The target is a plasmid stabilization system protein from Methanobacteriaceae, possibly one domain of it: MINMELEFKHSALKQLKSYKKKNPIAYKIIREQLGEVVKNPEDIRYKKVKRYPKYKRARKGNYRICFKVVDNCIYIGRIENRSKAYN

The starting binder is a nanobody, numbered sequentially along the chain shown: EVQLVESGGGLVQPGGSLRLSCAASGFTFSKSSMSWVRQAPGKGLEWVATIIGNGSFTDYVDSVKGRFTISRDNAKKSLYLQMNSLRAEDTAVYYCAKTLFSTPDFDSRGQGTLVTVSS

Predicted starting complex, target first:
């Protein structure tokens, strides 16, 4: 918690707002997952994203949060719905 | 040293309004997510509202939506909670907290300010 910061890429913030408005069940899952990421962003269970290897992904149910840690900042780059991504 | 000092609590009738303030120091306020949490008598801590560092995202517990508004003034390093249409169940000690996101796990908080809603 020392000097850690949280920032969102503009598109990721728009996704979060959209989930909050349109899909409260998904939003609750994503919010809980974000809480876990900010608590321990260096957890070994977070795997690198193949196409964007500076990013890691955290997954809960059908949702993934792509994030990176730079200069004590947790940067949320994208929120993905697994079922939409693999059709 | 992180310091958070809440103020603005008091006794108010049901249907009334109060504005809580929180003065922050010892960290980069403008880059930190901030939350209000409350503890009713005999109960645990309940998350109330969160606002991210630049103010562009807010979230509220369902029981206060439409009645409470979280805001911040980064130039003054201050966090606010405007509470309207107050109800007896809003009676609690309210805490300002530095958080990384809107979760029940809180990293720091102030000493609190008491809000009592009673006839």
């Amino acid at each position: 918690m020392i000097n850690m910061e949280l920032e969102f890429k503009h598109s990721a913030l728009k996704q979060l707002k959209s989930y909050k408005k349109k899909n409260p069940i998904a939003y609750k899952i994503i919010r809980e997952q974000l809480g876990e990421v900010v608590k321990n962003p260096e957890d070994i269970r977070y795997k690198k994203v193949k196409r964007y290897p500076k990013y890691k992904r955290a997954r809960k149910g059908n949702y993934r949060i792509c994030f990176k840690v730079v200069d004590n900042c947790i940067y949320i780059g994208r929120i993905e719905n697994r079922s939409k991504a693999y059709n | 040293e992180v310091q958070l000092v809440e103020s603005g609590g008091g006794l108010v009738q049901p249907g009334g309004s109060l504005r809580l303030s929180c003065a922050a120091s010892g960290f980069t306020f403008s880059k930190s997510s901030m939350s209000w949490v409350r503890q009713a008598p005999g109960k645990g801590l309940e998350w109330v509202a969160t606002i991210i560092g630049n103010g562009s995202f807010t979230d509220y517990v369902d029981s206060v939506k439409g009645r409470f508004t979280i805001s911040r003034d980064n130039a003054k390093k201050s966090l606010y909670l405007q509470m309207n249409s107050l109800r007896a169940e809003d009676t609690a000690v309210y805490y300002c907290a530095k958080t990384l996101f809107s979760t029940p796990d809180f990293d720091s908080r102030g000493q609190g300010t008491l809000v009592t809603v009673s006839s």

The site combines a target strand (Glu5, Leu6, Phe8) with helical surfaces bearing hydrophobic residues (Leu13, Leu16, Tyr27, Leu34, Val38) and basic ones (Lys17, Lys20, Arg31, Lys39). The binder's CDR2 lies against the helices, while CDR3 reaches from the target's N terminus to Arg31 and Val38. All structures and effects on binding here are computed, with none measured in the laboratory. Each variant is compared with the working design, the best binder so far.

Lys31Tyr/Phe101Leu changes a CDR1 lysine resting on target Glu5 and a CDR3 ring set among target Leu6, Arg31, Leu34 and Val38. The pair is predicted to be very harmful, and the binder cannot be placed reliably. Leucine may underfill the ring's hydrophobic pocket, though the lost positive charge near Glu5 could also matter.

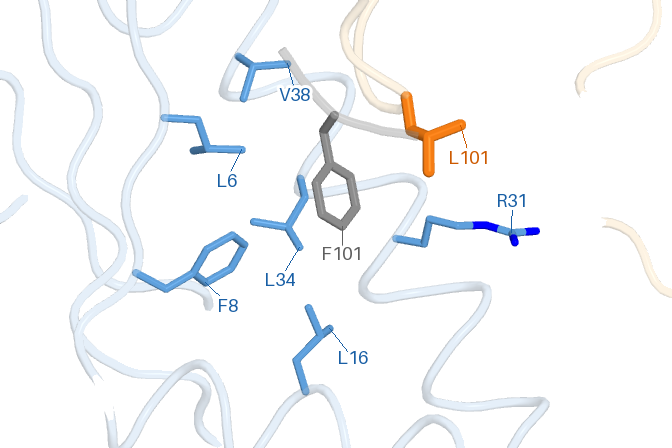
Phe101Leu overlaid on the earlier pose near target Leu6, Arg31, Leu34 and Val38, with the old side chain gray, the new one orange and target residues blue. The close-ups each come from a single predicted structure, whose polar contacts are dashed; the text goes by what most predictions agree on, which may be fewer bonds.

Asp59Trp/Lys98Ile replaces a CDR2 aspartate that forms salt bridges with target Lys20 and Arg31 and a hydrogen bond with Tyr27, plus a CDR3 lysine grazing target Met1 and Ile2. Computed binding goes down sharply. No dependable structure emerges, but a bulky, neutral indole is probably a poor substitute for a carboxylate between two positive charges.

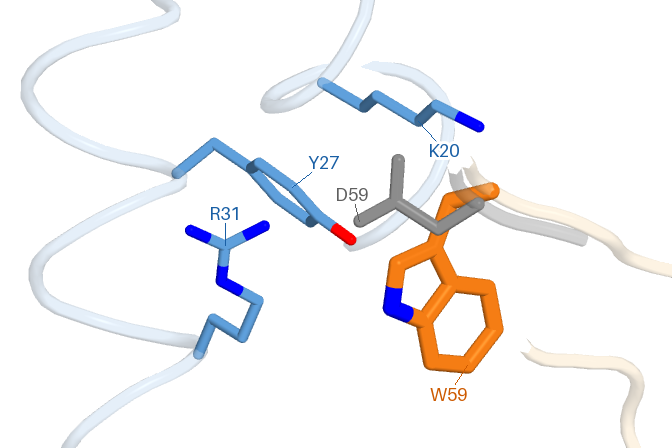
Asp59Trp overlaid on the earlier pose, with target Lys20, Tyr27 and Arg31.

In Leu100Lys/Asp105Glu, both in CDR3, the original leucine lies against target Met4, Glu5 and Val38, and the aspartate just reaches target Lys39. This variant is expected to reduce affinity. Its placement is uncertain, although putting a charged lysine against methionine and valine is a plausible cost.

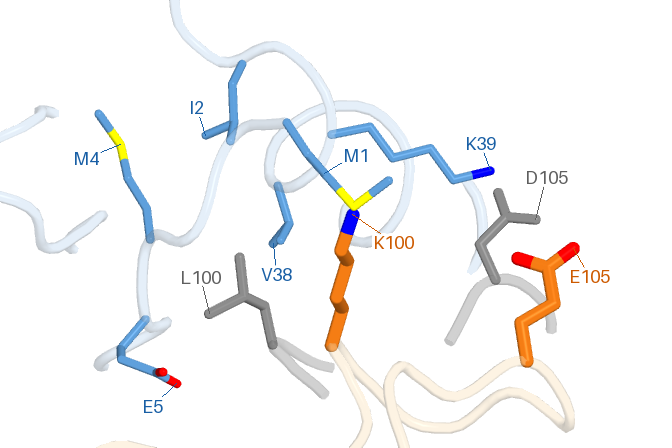
Leu100Lys/Asp105Glu with target Met4, Glu5, Val38 and Lys39.

Phe101Met/Asp107Gly exchanges the ring beside target Leu6 and Leu34 and removes a CDR3 side chain touching target Met1. Computed binding goes down, and the new contacts cannot be trusted. Methionine is hydrophobic but lacks the ring's flat, rigid shape, and glycine may loosen the loop.

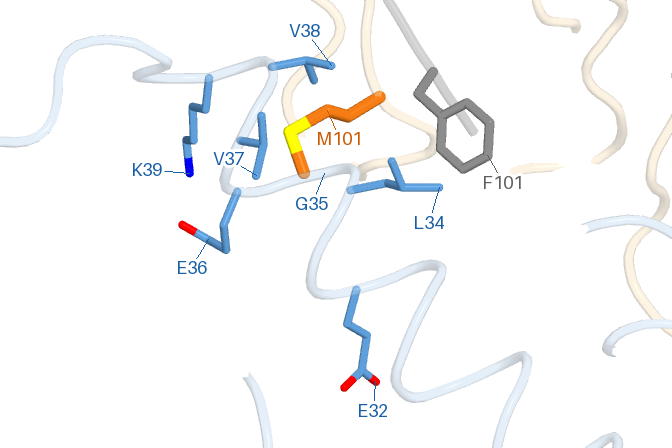
Phe101Met overlaid on the earlier pose, with target Leu34, Gly35, Val38 and Lys39.

Ser56Val/Asp59Gln alters a CDR2 serine whose hydrogen bond to target Lys17 involves backbone, along with the aspartate between target Lys20 and Arg31. A large loss of affinity is expected, with no well-defined complex. Glutamine can form hydrogen bonds but not salt bridges, which suggests that the charge matters; branched valine could also strain the turn.

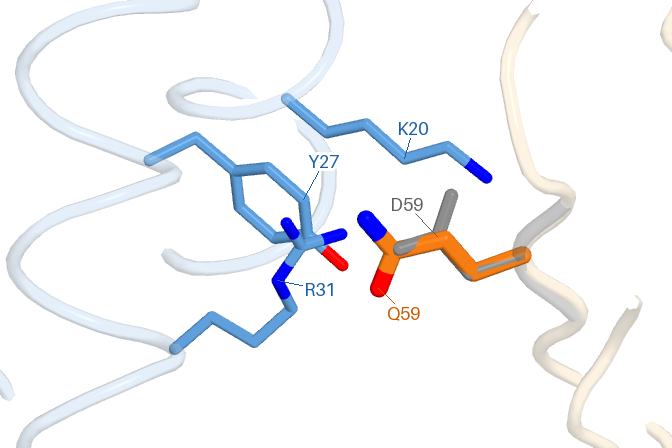
Asp59Gln overlaid on the earlier pose, with target Lys20, Tyr27 and Arg31.

Ile52Leu/Ser102Gln changes two residues in light contact, the CDR2 isoleucine with target Phe8 and Leu13 and the CDR3 serine with target Arg31. The pair is predicted to be helpful and becomes the working design. Leu52 settles against target Phe8, while Gln102 hydrogen-bonds to target Tyr27 and lies along Arg31. Target Glu5 also trades its contact with binder Lys31 for a salt bridge with binder Lys98. Both new side chains seem to close gaps, and neither can be credited alone.

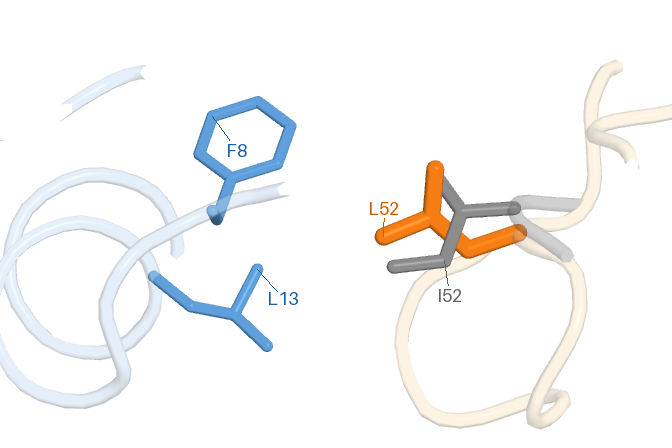
Ile52Leu with target Phe8 and Leu13.

Phe57Pro/Leu100Met replaces the CDR2 ring covering target Leu13, Leu16, Lys17, Lys20 and Tyr27, and the leucine beside target Met4 and Val38. Computed binding falls steeply, leaving no credible arrangement. Proline removes a broad nonpolar surface and restricts the backbone, so it is a likelier cause than the conservative methionine.

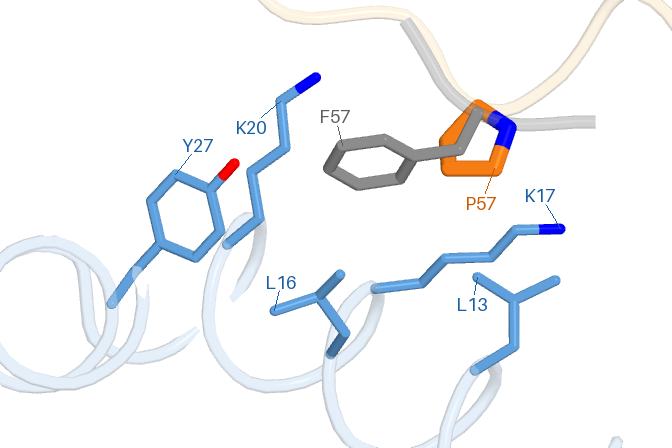
Phe57Pro overlaid on the earlier pose, with target Leu13, Leu16, Lys17, Lys20 and Tyr27.

Ser56Lys/Phe101Asp puts charges in place of the serine bonded to target Lys17 and the ring among target Leu6, Leu34 and Val38. It is predicted to be very harmful, and the binder's position is unresolved. Burying a carboxylate among those nonpolar residues is probably costly, and the new lysine may repel target Lys17.

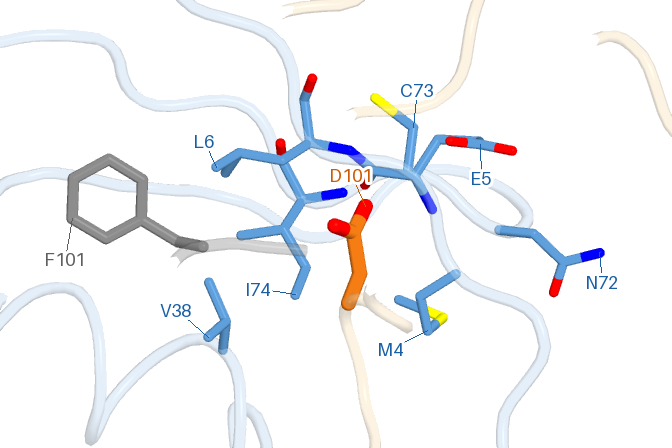
Phe101Asp overlaid on the earlier pose, with target Met4, Glu5, Leu6 and Val38.

Gln102Arg/Asp105Asn changes the glutamine contacting target Tyr27 and Arg31, and an aspartate that now has no consistent partner. Computed binding goes up, and both mutations join the working design. Arg102 still leans on target Arg31, but it loses the Tyr27 hydrogen bond and brings like charges together, while Asn105 makes no lasting contact. These contacts do not explain the gain.

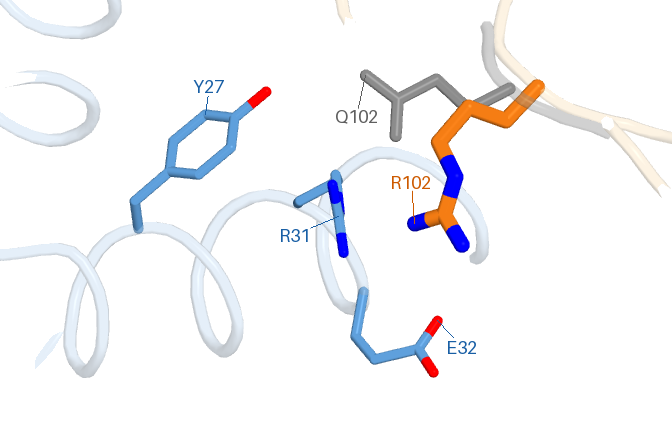
Gln102Arg with target Tyr27, Arg31 and Glu32.

Leu52Val/Ser108Asp shortens the leucine on target Phe8 and replaces a CDR3 serine with no regular target contact. The variant is expected to reduce affinity greatly. Asp108 gains a hydrogen bond to target Asn3, but Val52 only skims Phe8. Like the original isoleucine, valine branches close to the backbone and may be poorly shaped to reach that ring.

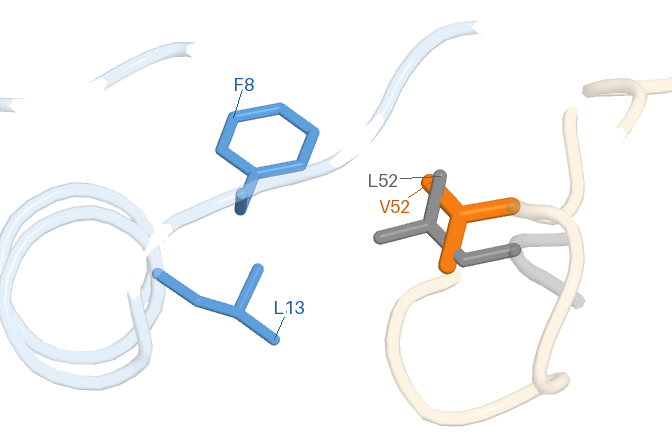
Leu52Val with target Phe8 and Leu13.

Thr58Trp/Phe101Leu changes a CDR2 threonine with a backbone hydrogen bond to target Lys20, together with the ring beside target Leu6 and Leu34. Computed binding drops a long way, and no reliable structure results. Phe101Leu has now fared badly with two different partners, which points toward a need for the ring, although tryptophan could also crowd CDR2.

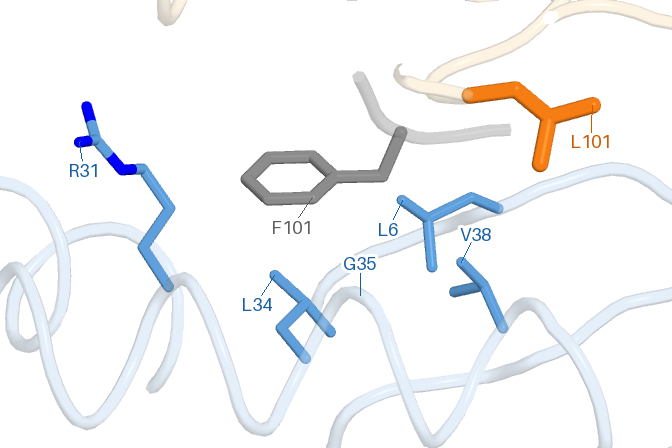
Phe101Leu overlaid on the earlier pose, with target Leu6, Arg31, Leu34 and Val38.

Leu100Pro/Arg102Thr replaces the leucine on target Met4, Glu5 and Val38 and the arginine next to target Arg31. It is expected to enhance affinity, and both mutations are carried forward. Pro100 contacts target Leu6 and Val38, while Thr102 faces target Gly35 and Lys39. Binder Phe101 gives up Val38. Target Arg31 gains closer contact with binder Asp59 and a backbone hydrogen bond with binder Tyr60, though it also nears the like charge of binder Lys65. Proline may stiffen CDR3 in a useful shape, and removing the arginine may free Arg31 to settle against CDR2.

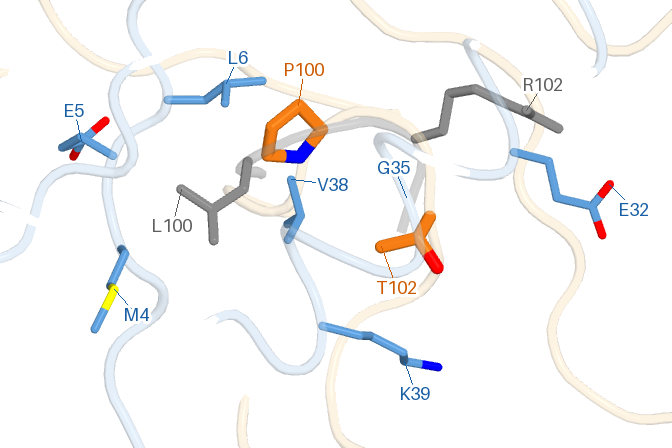
Leu100Pro/Arg102Thr with target Met4, Glu5, Leu6, Gly35, Val38 and Lys39.

Ser33Leu/Leu52Asn enlarges a CDR1 serine brushing target Glu5 and Leu6, and swaps the leucine on target Phe8 for an amide. The combination is predicted to be strongly harmful. Leu33 does meet target Leu6, but Asn52 makes only marginal contact with Leu6 and Phe8, and binder Ser56 loses its bond to target Lys17. The added CDR1 contact apparently cannot replace a nonpolar partner for Phe8.

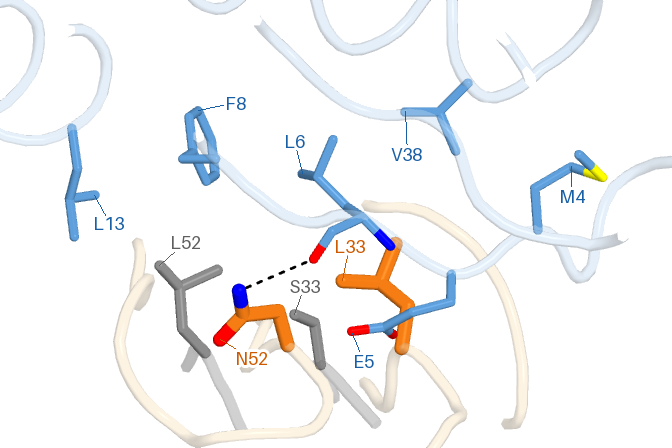
Ser33Leu/Leu52Asn with target Glu5, Leu6, Phe8 and Leu13.

Phe57Leu/Asp59Glu alters the ring on target Leu16, Lys17, Lys20 and Tyr27 and the aspartate bridging target Lys20 and Arg31. Computed binding goes down heavily, and the geometry is too uncertain to read. Since hydrophobicity and charge are both preserved, shape or length probably matters at one or both positions.

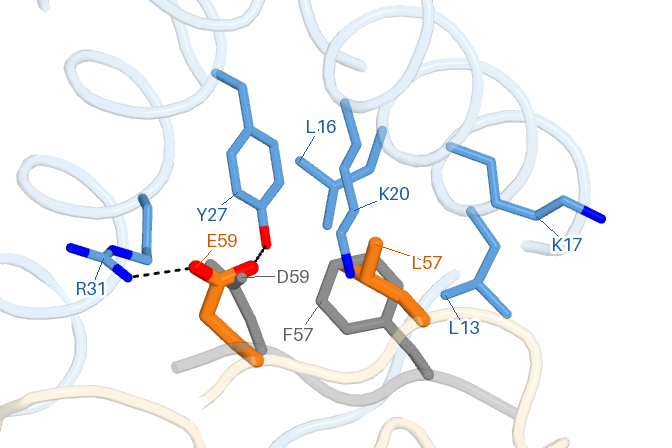
Phe57Leu/Asp59Glu with target Leu16, Lys17, Lys20, Tyr27 and Arg31.

Asp59Glu/Pro100Trp lengthens the same bridging aspartate and replaces the proline on target Leu6 and Val38. Affinity is expected to be much lower. Glu59 keeps target Lys20 and Tyr27 but loses Arg31, which also parts from binder Trp47 and Tyr60, and the salt bridge from binder Asp62 to target Lys28 disappears. Trp100 reaches target Leu6, Phe8 and Leu34, while binder Leu52 and Lys98 pick up target Leu13 and Asn3, respectively. Those additions seem to be worth less than the network around Arg31.

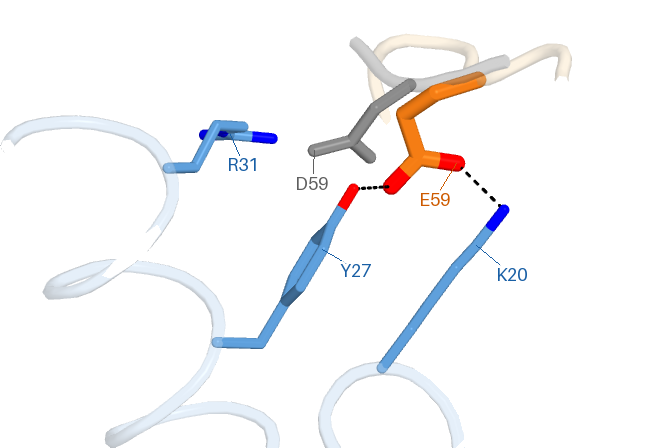
Asp59Glu with target Lys20, Tyr27 and Arg31.

Thr103Gly/Asn105Tyr changes a CDR3 threonine that holds target Lys39 through backbone and side-chain hydrogen bonds, and an asparagine now grazing target Met1. It is predicted to be very harmful. Gly103 loses steady contact, and Tyr105 rests on Lys39 instead. Binder Phe101 gains target Phe8, but binder Ser32 loses its hydrogen bond to target Glu5, and binder Asp59 and Tyr60 lose contacts with target Arg31. A more flexible CDR3 may be shifting the wider interface.

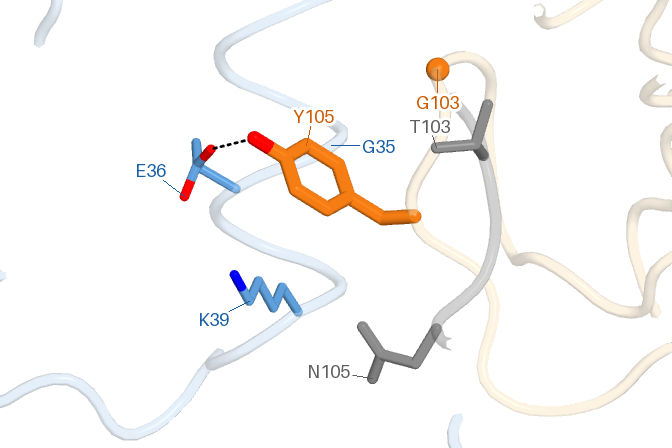
Thr103Gly/Asn105Tyr, with the earlier binder overlaid on the new pose, near target Gly35, Glu36 and Lys39.

Ser56His/Phe57Pro replaces adjacent CDR2 residues, one bonded to target Lys17 and the other spread over target Leu16, Lys17, Lys20 and Tyr27. Computed binding goes down sharply, without a trustworthy placement. As in the earlier Phe57Pro variant, the missing ring and constrained backbone are the likely problem, though histidine may contribute.

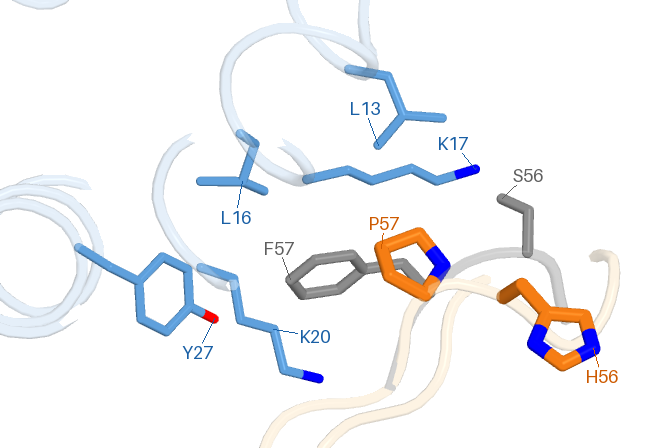
Ser56His/Phe57Pro overlaid on the earlier pose, with target Leu16, Lys17, Lys20 and Tyr27.

Phe101Leu/Thr103Leu substitutes leucine for both the ring on target Leu6, Arg31 and Leu34 and the threonine bonded to target Lys39. The pair is expected to reduce affinity severely. The complex is poorly defined, but losing aromatic surface and a hydrogen-bonding hydroxyl could unseat CDR3 at both places.

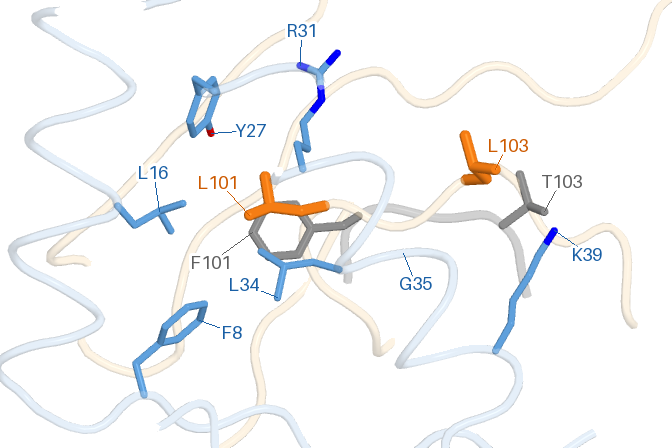
Phe101Leu/Thr103Leu with target Phe8, Arg31, Leu34, Gly35 and Lys39.

Thr102Met/Thr103Ser changes the threonine against target Gly35 and Lys39 and its neighbor bonded to Lys39. It is predicted to be highly harmful. Met102 turns to target Arg31, which loses its bond with binder Tyr60 and moves away from binder Lys65. Ser103 retains a hydroxyl yet has no stable target contact. Threonine's branching may help hold this stretch in place, or the longer methionine may pull it away.

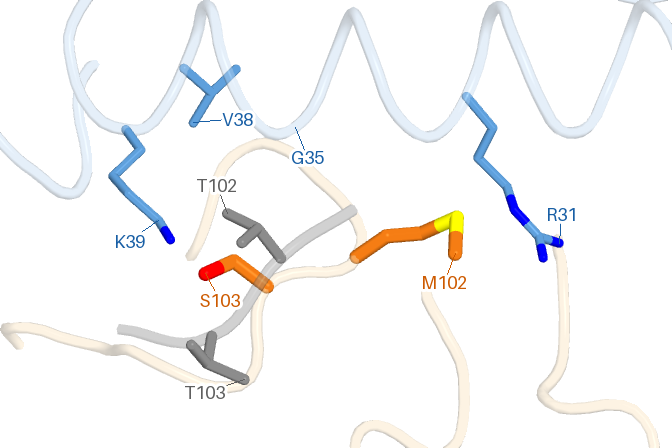
Thr102Met/Thr103Ser with target Arg31, Gly35, Val38 and Lys39.

The best design overall carries Ile52Leu/Leu100Pro/Ser102Thr/Asp105Asn, with a confidently modelled interface and far better computed binding than the start: EVQLVESGGGLVQPGGSLRLSCAASGFTFSKSSMSWVRQAPGKGLEWVATILGNGSFTDYVDSVKGRFTISRDNAKKSLYLQMNSLRAEDTAVYYCAKTPFTTPNFDSRGQGTLVTVSS

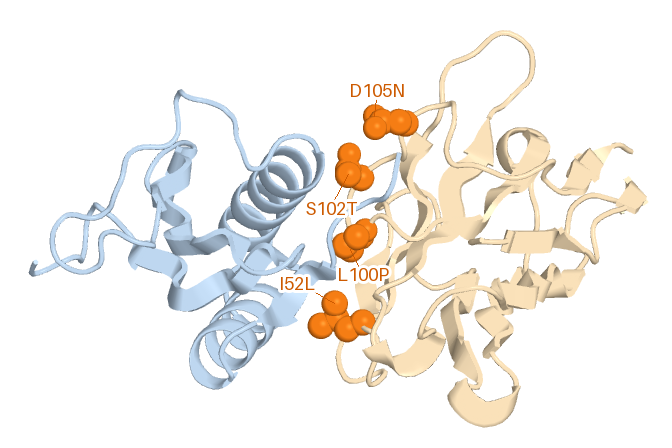
The whole final complex, with the target pale blue, the binder pale orange and side chains that differ from the start as orange spheres.

The predictions favor a binder with phenylalanine at both 57 and 101, the first over target Leu16 and Tyr27 and the second against target Leu6, Arg31 and Leu34. They favor a short acid, Asp59, to engage target Lys20, Tyr27 and Arg31 together, supported by binder framework residues Trp47, Tyr60 and Asp62. Along the target strand, the preferred partners are binder Leu52 for Phe8, compact Pro100 for Leu6, and Ser32 and Lys98 for Glu5. Small, branched, polar threonines at binder positions 102 and 103 suit the surface around target Gly35 and Lys39.

The predictions disfavor replacing either ring, neutralizing or lengthening Asp59, putting a shorter or polar residue at 52, introducing charge at 100 or 101, and giving up Thr103. New contacts that come at the expense of the network around target Arg31 also fare poorly. Because every variant changes two residues, these preferences are inferences, firmest at binder positions 57, 59 and 101, where the pattern repeats with different partners.